The site on this DUF4168 domain-containing protein from Flavobacteriia posed a problem of mixed chemistry. Its helices set aromatic and aliphatic side chains among charges and amides, beside a greasy stretch of loop, so a binder had to cover nonpolar surface while leaving the polar groups with partners or water.

Target sequence: MKTIKSLVVLLGIFAFSQINAQEVTDYDLQNFARAYKEMLQLNNKAQKEMAQIISKEGMDLEVYHAINESKNSDYEPDVPKSEFTKYEEIQPEIEKVQNKLEQEVEKAYSKHDLSKQDYKAIAERVKQDQLLQIKLEKILSQI

The starting binder was a nanobody of 113 residues: EVQLVESGGGVVQPGGSLRLSCVASRILFLLGQIAWYRQTPGNQRDWLATIDNNGDTLYADSVKGRFTVSRDNAKNTVYLQMNSLRPEDTALYYCRDDFFGYWGQGTLVTVSS

Co-folded model of the target and the binder:
């Protein structure tokens, strides 16, 4: 499954068209919270690595972000054509960091007894269910 | 009732300073990254800075050295300290959370004589 990944938003809910109707237990929510905190740390490290790659190639981070965000919209950023060339030139190095992150994230799912699909389904339920949000807040405050 | 609320916008002269606040529901604050964006009419929102749950930051090069993002965990608040303001910093400023993708309603900053 491919997702749009950006320098500043690497962790996110992958866009599945389906909402899982299964019950989210307290045990599931605790495993989700632990996996999320580990994945957040991995994402933050990857973001710093990508920022270094972008800067070493002489590209401003906000220009990279603008081009990257535009990939799924009709908006074209008002930047010099040379910046699009720089963007494309660094993609192999960026993808290497992203592939490493994906491997580490896969280990984080299984370490906490979650499939990737379970993680995403729980994340979608939390976004839509205020009771689950309250429970998650309490769990996150304790771990 | 999950929300982000920006405040602290106003009118300031070139060279002046202003501090913006983003008060976030505790769950958003605990979930990790909060970022600042700004928007001028007719343009997309431009990313400015991000701060994570450990206090680590990234900045857009256009504001690096002039803007500082920080967080106060006790107040569930992220700040944007803006120094050496220029007329081109005039914009509507937003904060955003990474987990849900929620935006605040924005706070207006006007830099003019």
């Amino acid at each position: 499954m491919k997702t749009i990944k950006s320098l500043v938003v690497l962790l996110g809910i992958f866009a599945f068209s389906q909402i899982n109707a299964q019950e989210v237990t307290d045990y599931d929510l605790q495993n989700f919270a632990r996996a999320y905190k580990e994945m957040l740390q991995l994402n933050n490290k990857a973001q710093k690595e990508m920022a270094q790659i972008i800067s070493k190639e002489g590209m401003d981070l906000e220009v990279y972000h603008a081009i990257n965000e535009s990939k799924n919209s009709d908006y074209e950023p008002d930047v010099p054509k040379s910046e699009f060339t720089k963007y494309e030139e660094i993609q192999p190095e960026i993808e290497k960091v992203q592939n490493k992150l994906e491997q580490e994230v896969e280990k984080a799912y299984s370490k906490h007894d979650l499939s990737k699909q379970d993680y995403k389904a729980i994340a979608e339920r939390v976004k839509q269910d205020q009771l689950l949000q309250i429970k998650l807040e309490k769990i996150l405050s304790q771990i | 009732e999950v929300q982000l609320v920006e405040s602290g916008g106003g009118v300031v002269q070139p060279g002046g300073s202003l501090r913006l606040s983003c008060v976030a529901s505790r769950i958003l604050f605990l979930l990790g990254q909060i970022a600042w964006y700004r928007q001028t009419p007719g343009n997309q929102r431009d990313w400015l800075a991000t701060i994570d749950n450990n206090g680590d930051t990234l900045y857009a090069d256009s504001v690096k050295g002039r803007f500082t993002v920080s967080r106060d965990n006790a107040k569930n608040t992220v700040y944007l300290q803006m120094n050496s303001l220029r007329p081109e910093d005039t914009a509507l400023y937003y904060c955003r959370d990474d987990f849900f993708g929620y935006w605040g309603q924005g706070t207006l900053v006007t830099v003019s004589s």

All structures and binding outcomes here were computed, and none was measured. Numbering runs sequentially along each chain and follows no antibody scheme. Each mutant was made from the template, meaning the best design up to that point.

## Mutant 1: position 30

The first replacement was L to V at position 30 in CDR1, where leucine lay against target E137, L140 and S141. Relative to the template, it greatly weakened the predicted association. No reliable pose emerged. Valine is shorter and branches next to the backbone, so it may have fallen short of the helix or distorted the loop.

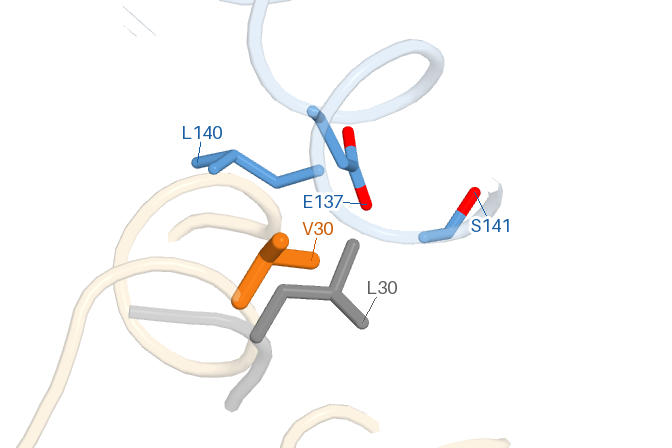
L to V at position 30, with the old side chain gray, the new one orange, and target E137, L140 and S141 blue. Each close-up shows one of several predicted models, with close polar atoms joined by dashes; a bond that most other predictions lack is treated as absent in the text.

## Mutant 2: position 53

The change was N to R at position 53 in CDR2, whose asparagine touched target L40. The computed verdict was stabilizing for binding, and this became the template. Arginine kept L40 and reached target Y36 and L140, probably because its long aliphatic stem could lie along nonpolar surface. The pose also shifted. Binder V2 and I27 met target K127, I27 traded target L136 for V126, and binder L30 and L31 left target L140.

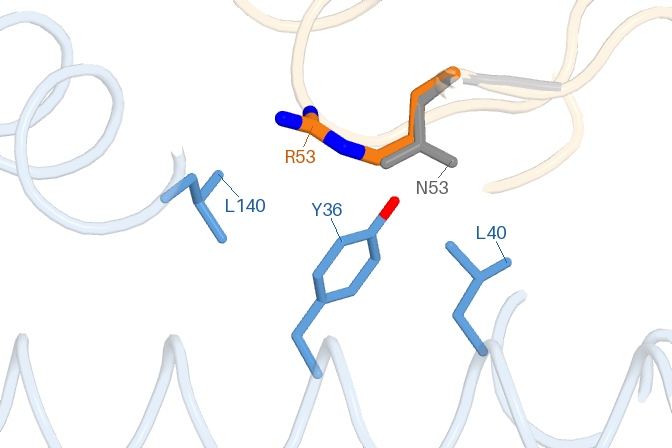
N to R at position 53 near target Y36, L40 and L140, with the old binder laid onto the new pose.

## Mutant 3: positions 99 and 100

CDR3 received F to M at position 99 and F to Y at position 100. Binder F99 had contacted target I13, Y36 and A123, and F100 target I13 and K127. What followed for predicted binding was essentially no net effect, so the template stayed.

Methionine met target Y119 and made a main-chain hydrogen bond with I13. Tyrosine kept the old ring's partners and hydrogen-bonded to the backbone of target A123. These gains may have offset losses, including the bond from binder Q33 to target N44.

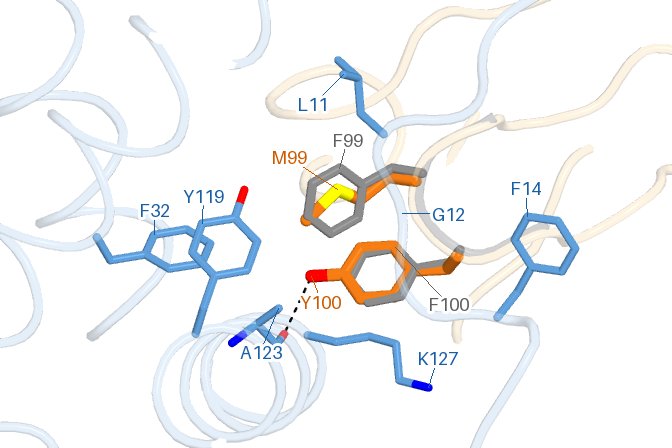
F to M at position 99 and F to Y at position 100, with target residues including F32, Y119, A123 and K127.

## Mutant 4: position 52

This mutant carried D to N at position 52 in CDR2, where aspartate hydrogen-bonded to target N44. Its modelled interaction roughly matched that of the template, which was retained. Asparagine rested on target L40 instead, while binder Q33 lost target N44 and binder R53 lost target Y36. In this background, a neutral side chain of similar size seemed tolerable.

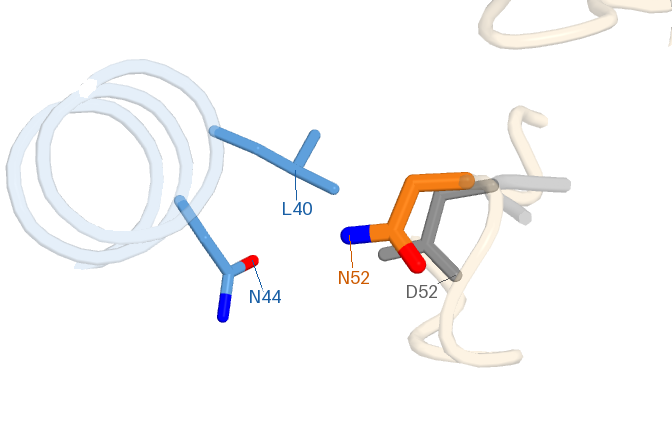
D to N at position 52, with target L40 and N44.

## Mutant 5: position 27

Next came I to F at position 27, a CDR1 residue nestled against target V126, K127 and Q133. The replacement sharply weakened the predicted association relative to the template, and the binder could not be placed with confidence. Both residues are hydrophobic, so shape was the likelier issue: a broad, rigid ring may not have fitted where isoleucine did.

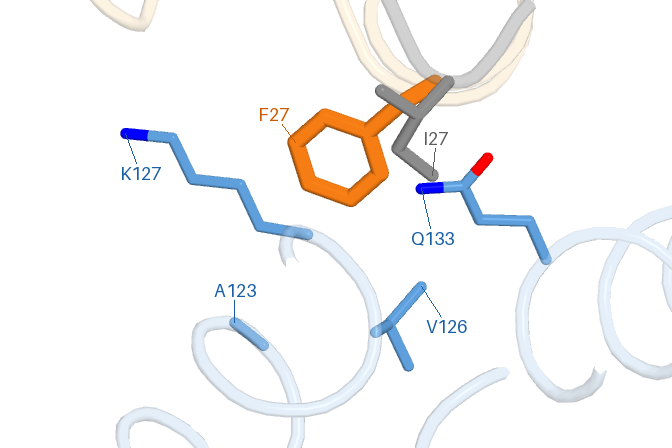
I to F at position 27, with target A123, V126, K127 and Q133.

## Mutant 6: position 30

The change was L to N at position 30, where leucine now leaned on target E137. The prediction was strongly destabilizing for binding, with no trustworthy pose. Asparagine branches much as leucine does but is polar, which suggested that nonpolar character mattered here even beside a glutamate.

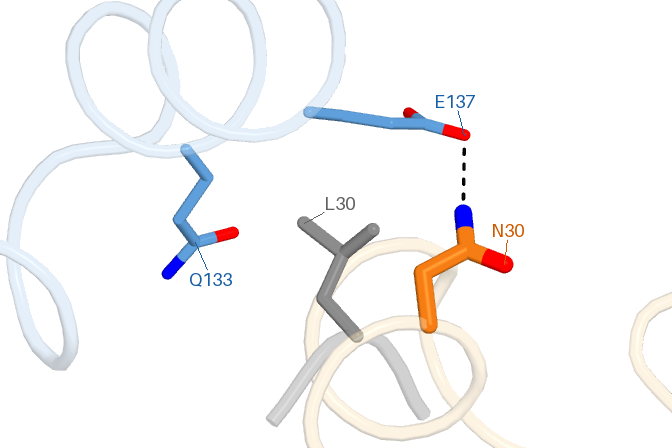
L to N at position 30, with target Q133 and E137.

## Mutant 7: positions 52 and 96

The binder received D to L at position 52 and R to A at position 96. The aspartate had hydrogen-bonded to target N44, while the CDR3 arginine only grazed target F14. Severe impairment of predicted binding followed, and no dependable pose was found. Leucine cannot make that side-chain bond, and removing arginine might have unsettled CDR3, but the effects could not be separated.

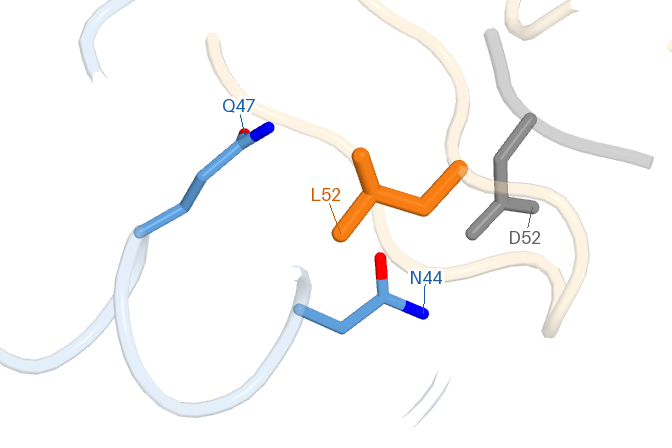
D to L at position 52, with target N44 and Q47.

## Mutant 8: positions 58 and 98

This mutant combined L to W at position 58 in CDR2 with D to W at position 98 in CDR3. The leucine had touched target L61, and the aspartate had no consistent partner. Carrying both, the binder formed a far weaker predicted interaction than the template. Its placement was uncertain, and either bulky indole could have crowded the interface.

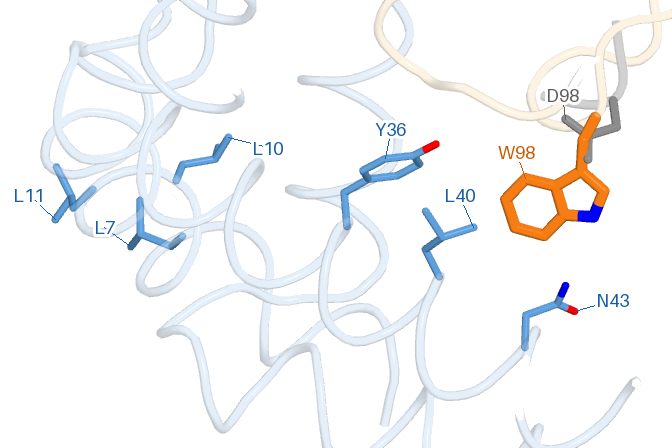
D to W at position 98, with target L7, L10, L11, Y36, L40 and N43.

## Mutant 9: position 30

The replacement was L to R at position 30, again removing the leucine beside target E137. Relative to the template, it greatly weakened the computed association and left no credible pose. A salt bridge was chemically conceivable, but a nearby opposite charge does not ensure suitable geometry. With valine and asparagine, this result suggested a need for both leucine's shape and its hydrophobicity.

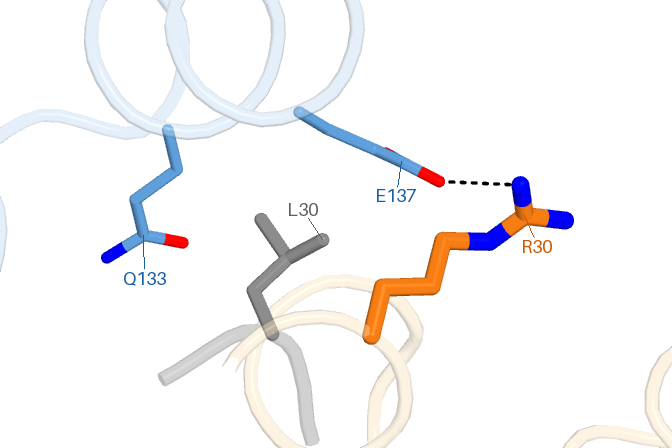
L to R at position 30, with target Q133 and E137.

## Mutant 10: position 98

The change was D to G at position 98, where aspartate made no lasting target contact. The computed verdict was stabilizing for binding, and this mutant became the template. Glycine only brushed target L10, binder Q33 lost its bond to target N44, and binder D61 approached the like charge of target E62, so the contacts did not explain the gain. Perhaps removing a carboxylate near the greasy loop, or freeing the CDR3 backbone, helped.

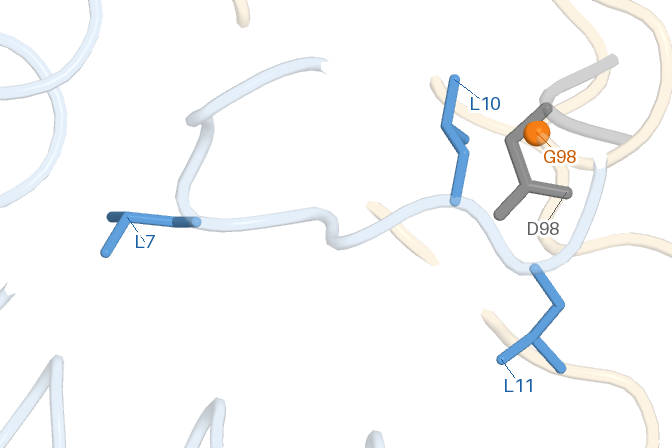
D to G at position 98, with target L7, L10 and L11.

## Mutant 11: position 52

The template, now bearing G98, received D to N at position 52, whose aspartate still bonded to target N44. What followed was a large impairment of predicted binding. Asparagine kept that bond and touched target L40, but binder V2 and I27 lost target K127, and binder R53 lost target Y36. The same replacement had been neutral earlier, so its cost apparently depended on the residue at position 98.

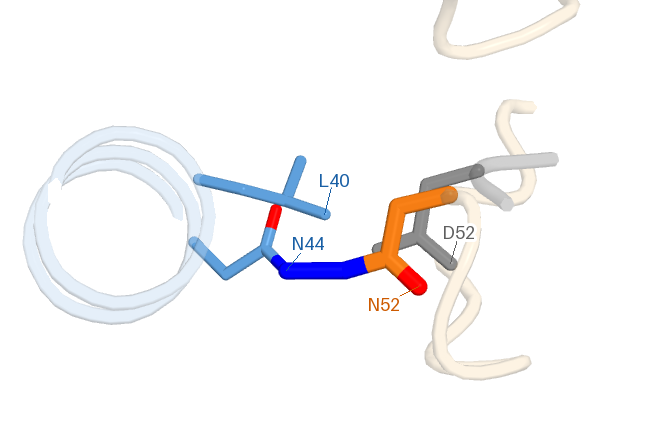
D to N at position 52, with target L40 and N44.

## Mutant 12: positions 53 and 101

This mutant carried R to L at position 53 and G to F at position 101. Arginine had spanned target Y36, L40 and L140, while the CDR3 glycine scarcely reached target F14. The modelled interaction was far weaker than the template's.

Leucine retained only L40, and phenylalanine found no steady partner. The pose shifted, returning binder I27 to target L136 and E137. That reversal fitted a role for arginine's reach, although the phenylalanine could also have contributed.

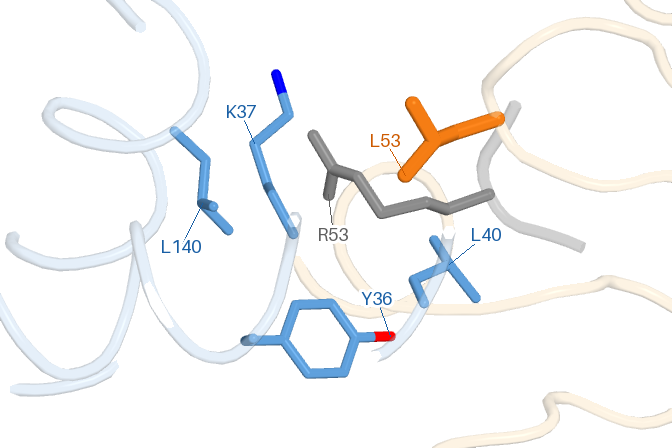
R to L at position 53, with target Y36, K37, L40 and L140.

## Mutant 13: position 59

The replacement was Y to F at position 59, a CDR2 residue in glancing contact with target L61. It did not appreciably alter the predicted association, and the template stood. Phenylalanine made the same marginal contact, suggesting that the hydroxyl contributed little.

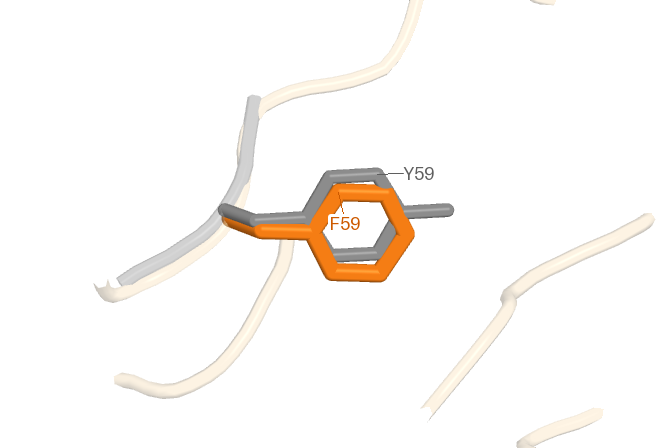
Y to F at position 59, with no target residue near enough to be drawn.

## Mutant 14: positions 96 and 99

The changes were R to W at position 96 and F to W at position 99. Arginine had skimmed target F14, while phenylalanine sat among target L11, G12, Y36, Y119 and A123. The pair was predicted to be strongly destabilizing for binding.

Binder W96 met target V8, and W99 lay against target F32 and Y36 without the other former partners. Binder I27 also lost target K127. The larger ring at 99 may have seated poorly, but neither replacement was tested alone.

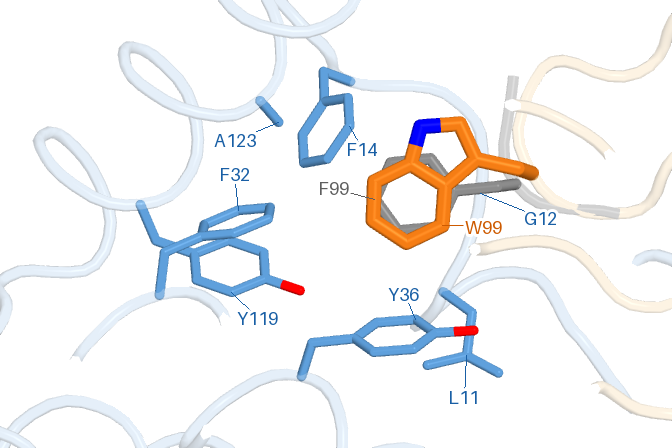
F to W at position 99, with target residues including L11, G12, F32, Y36, Y119 and A123.

## Mutant 15: positions 34 and 101

The binder received I to N at position 34 in CDR1 and G to D at position 101. Isoleucine had no persistent target contact, and glycine lay at the fringe of target F14. Enhancement of predicted binding followed, and both entered the template. Neither new residue engaged the target steadily, so the contacts offered no explanation. An effect on loop conformation was possible, from either replacement or both.

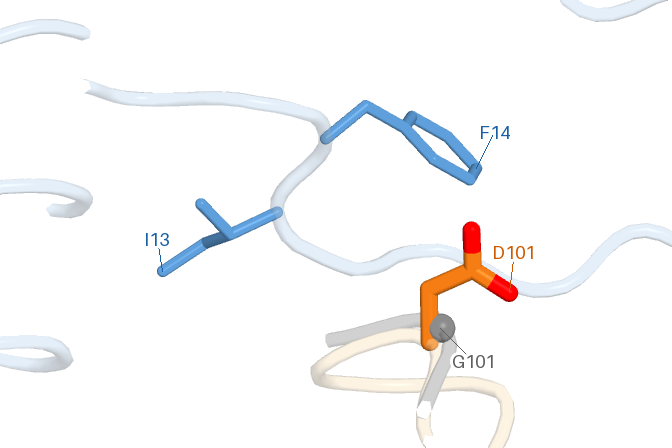
G to D at position 101, with target I13 and F14.

## Mutant 16: position 54

This mutant carried N to P at position 54 in CDR2, where asparagine lightly touched target L40. Its predicted interaction was weaker than the template's. Proline settled against L40, but binder D52 lost that same residue and binder R53 lost target Y36. Proline's constrained backbone may have displaced its neighbours.

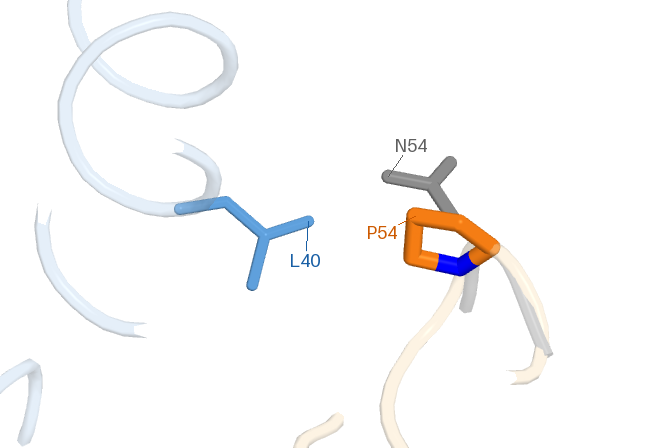
N to P at position 54, with target L40.

## Mutant 17: positions 99 and 100

The replacements were F to Q at position 99 and F to I at position 100. Both rings had contacted target I13 and A123, with F99 also reaching target Y36 and Y119, and F100 target K127. Relative to the template, the pair greatly weakened the predicted association, leaving no convincing pose. Since methionine and tyrosine had been tolerated, polarity at 99, loss of the ring at 100, or both were plausible causes.

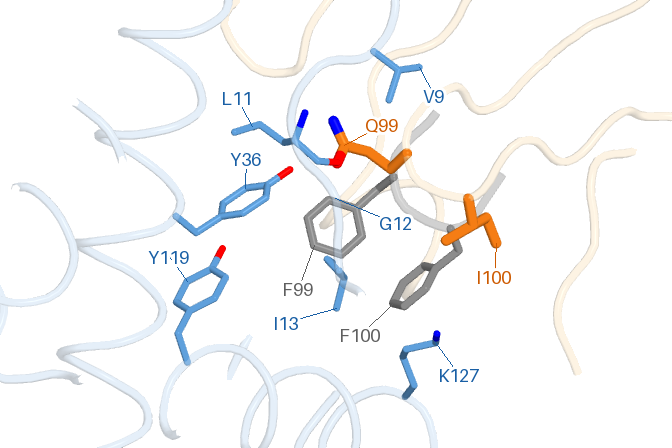
F to Q at position 99 and F to I at position 100, with target residues including I13, Y36, Y119 and K127.

## Mutant 18: position 99

The change was F to K at position 99, whose ring lay among target I13, Y36, Y119 and A123 while its backbone bonded to that of I13. The computed verdict was strongly destabilizing for binding, with no well-defined pose. This single replacement isolated the position's importance, and the likely cost was putting a charge into a largely nonpolar pocket.

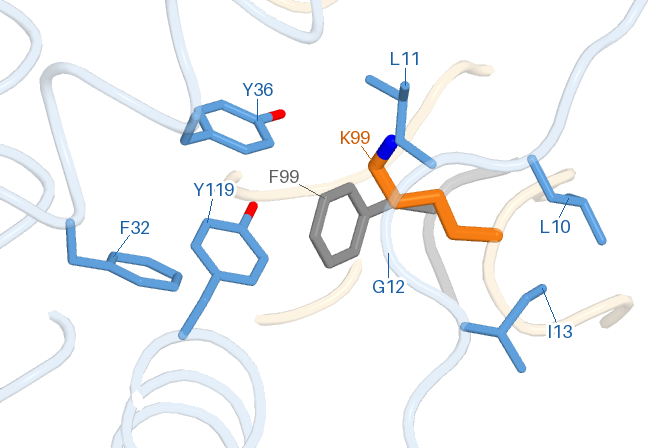
F to K at position 99, with target residues including I13, F32, Y36 and Y119.

## The resulting design and the target's preferences

The best design was mutant 15: EVQLVESGGGVVQPGGSLRLSCVASRILFLLGQNAWYRQTPGNQRDWLATIDRNGDTLYADSVKGRFTVSRDNAKNTVYLQMNSLRPEDTALYYCRDGFFDYWGQGTLVTVSS

It carried I to N at position 34, N to R at position 53, D to G at position 98 and G to D at position 101. Its predicted binding was far better than the starting design's, and its interface was modelled with confidence.

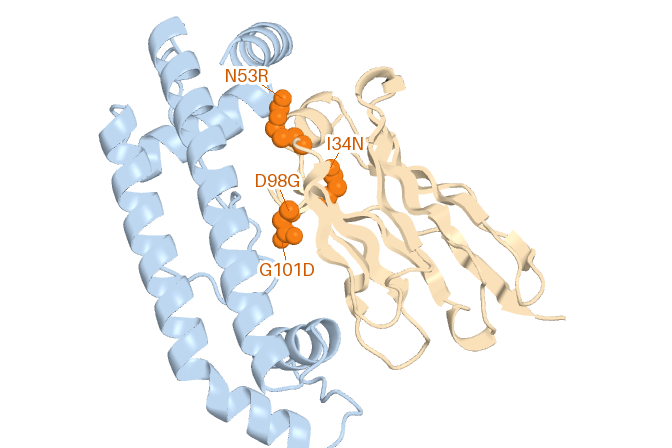
The whole final complex, with the target pale blue, the binder pale orange and side chains that differ from the start as orange spheres.

The predictions favored aliphatic side chains of particular shape in CDR1: isoleucine at 27 against target V126, K127 and Q133, and leucine at 30 against target L136, E137 and L140. In CDR2 they favored aspartate at 52 beside target N44 and a long arginine at 53 across target Y36, L40 and L140. CDR3 did best with glycine at 98, a hydrophobic residue at 99 and an aromatic one at 100. Binder N34 and D101 were supported only as a pair.

Other contacts went untested, including binder L31 on target F32 and Y36, and a framework patch where binder Y37, W47 and S62 met the target helix around E62 and H65.

The predictions argued against a ring at 27, a shorter, polar or charged residue at 30, proline at 54, lysine at 99, and asparagine at 52 once glycine occupied 98. Both mutants with paired tryptophans also fared badly, suggesting that this site rewarded close fit more than added bulk.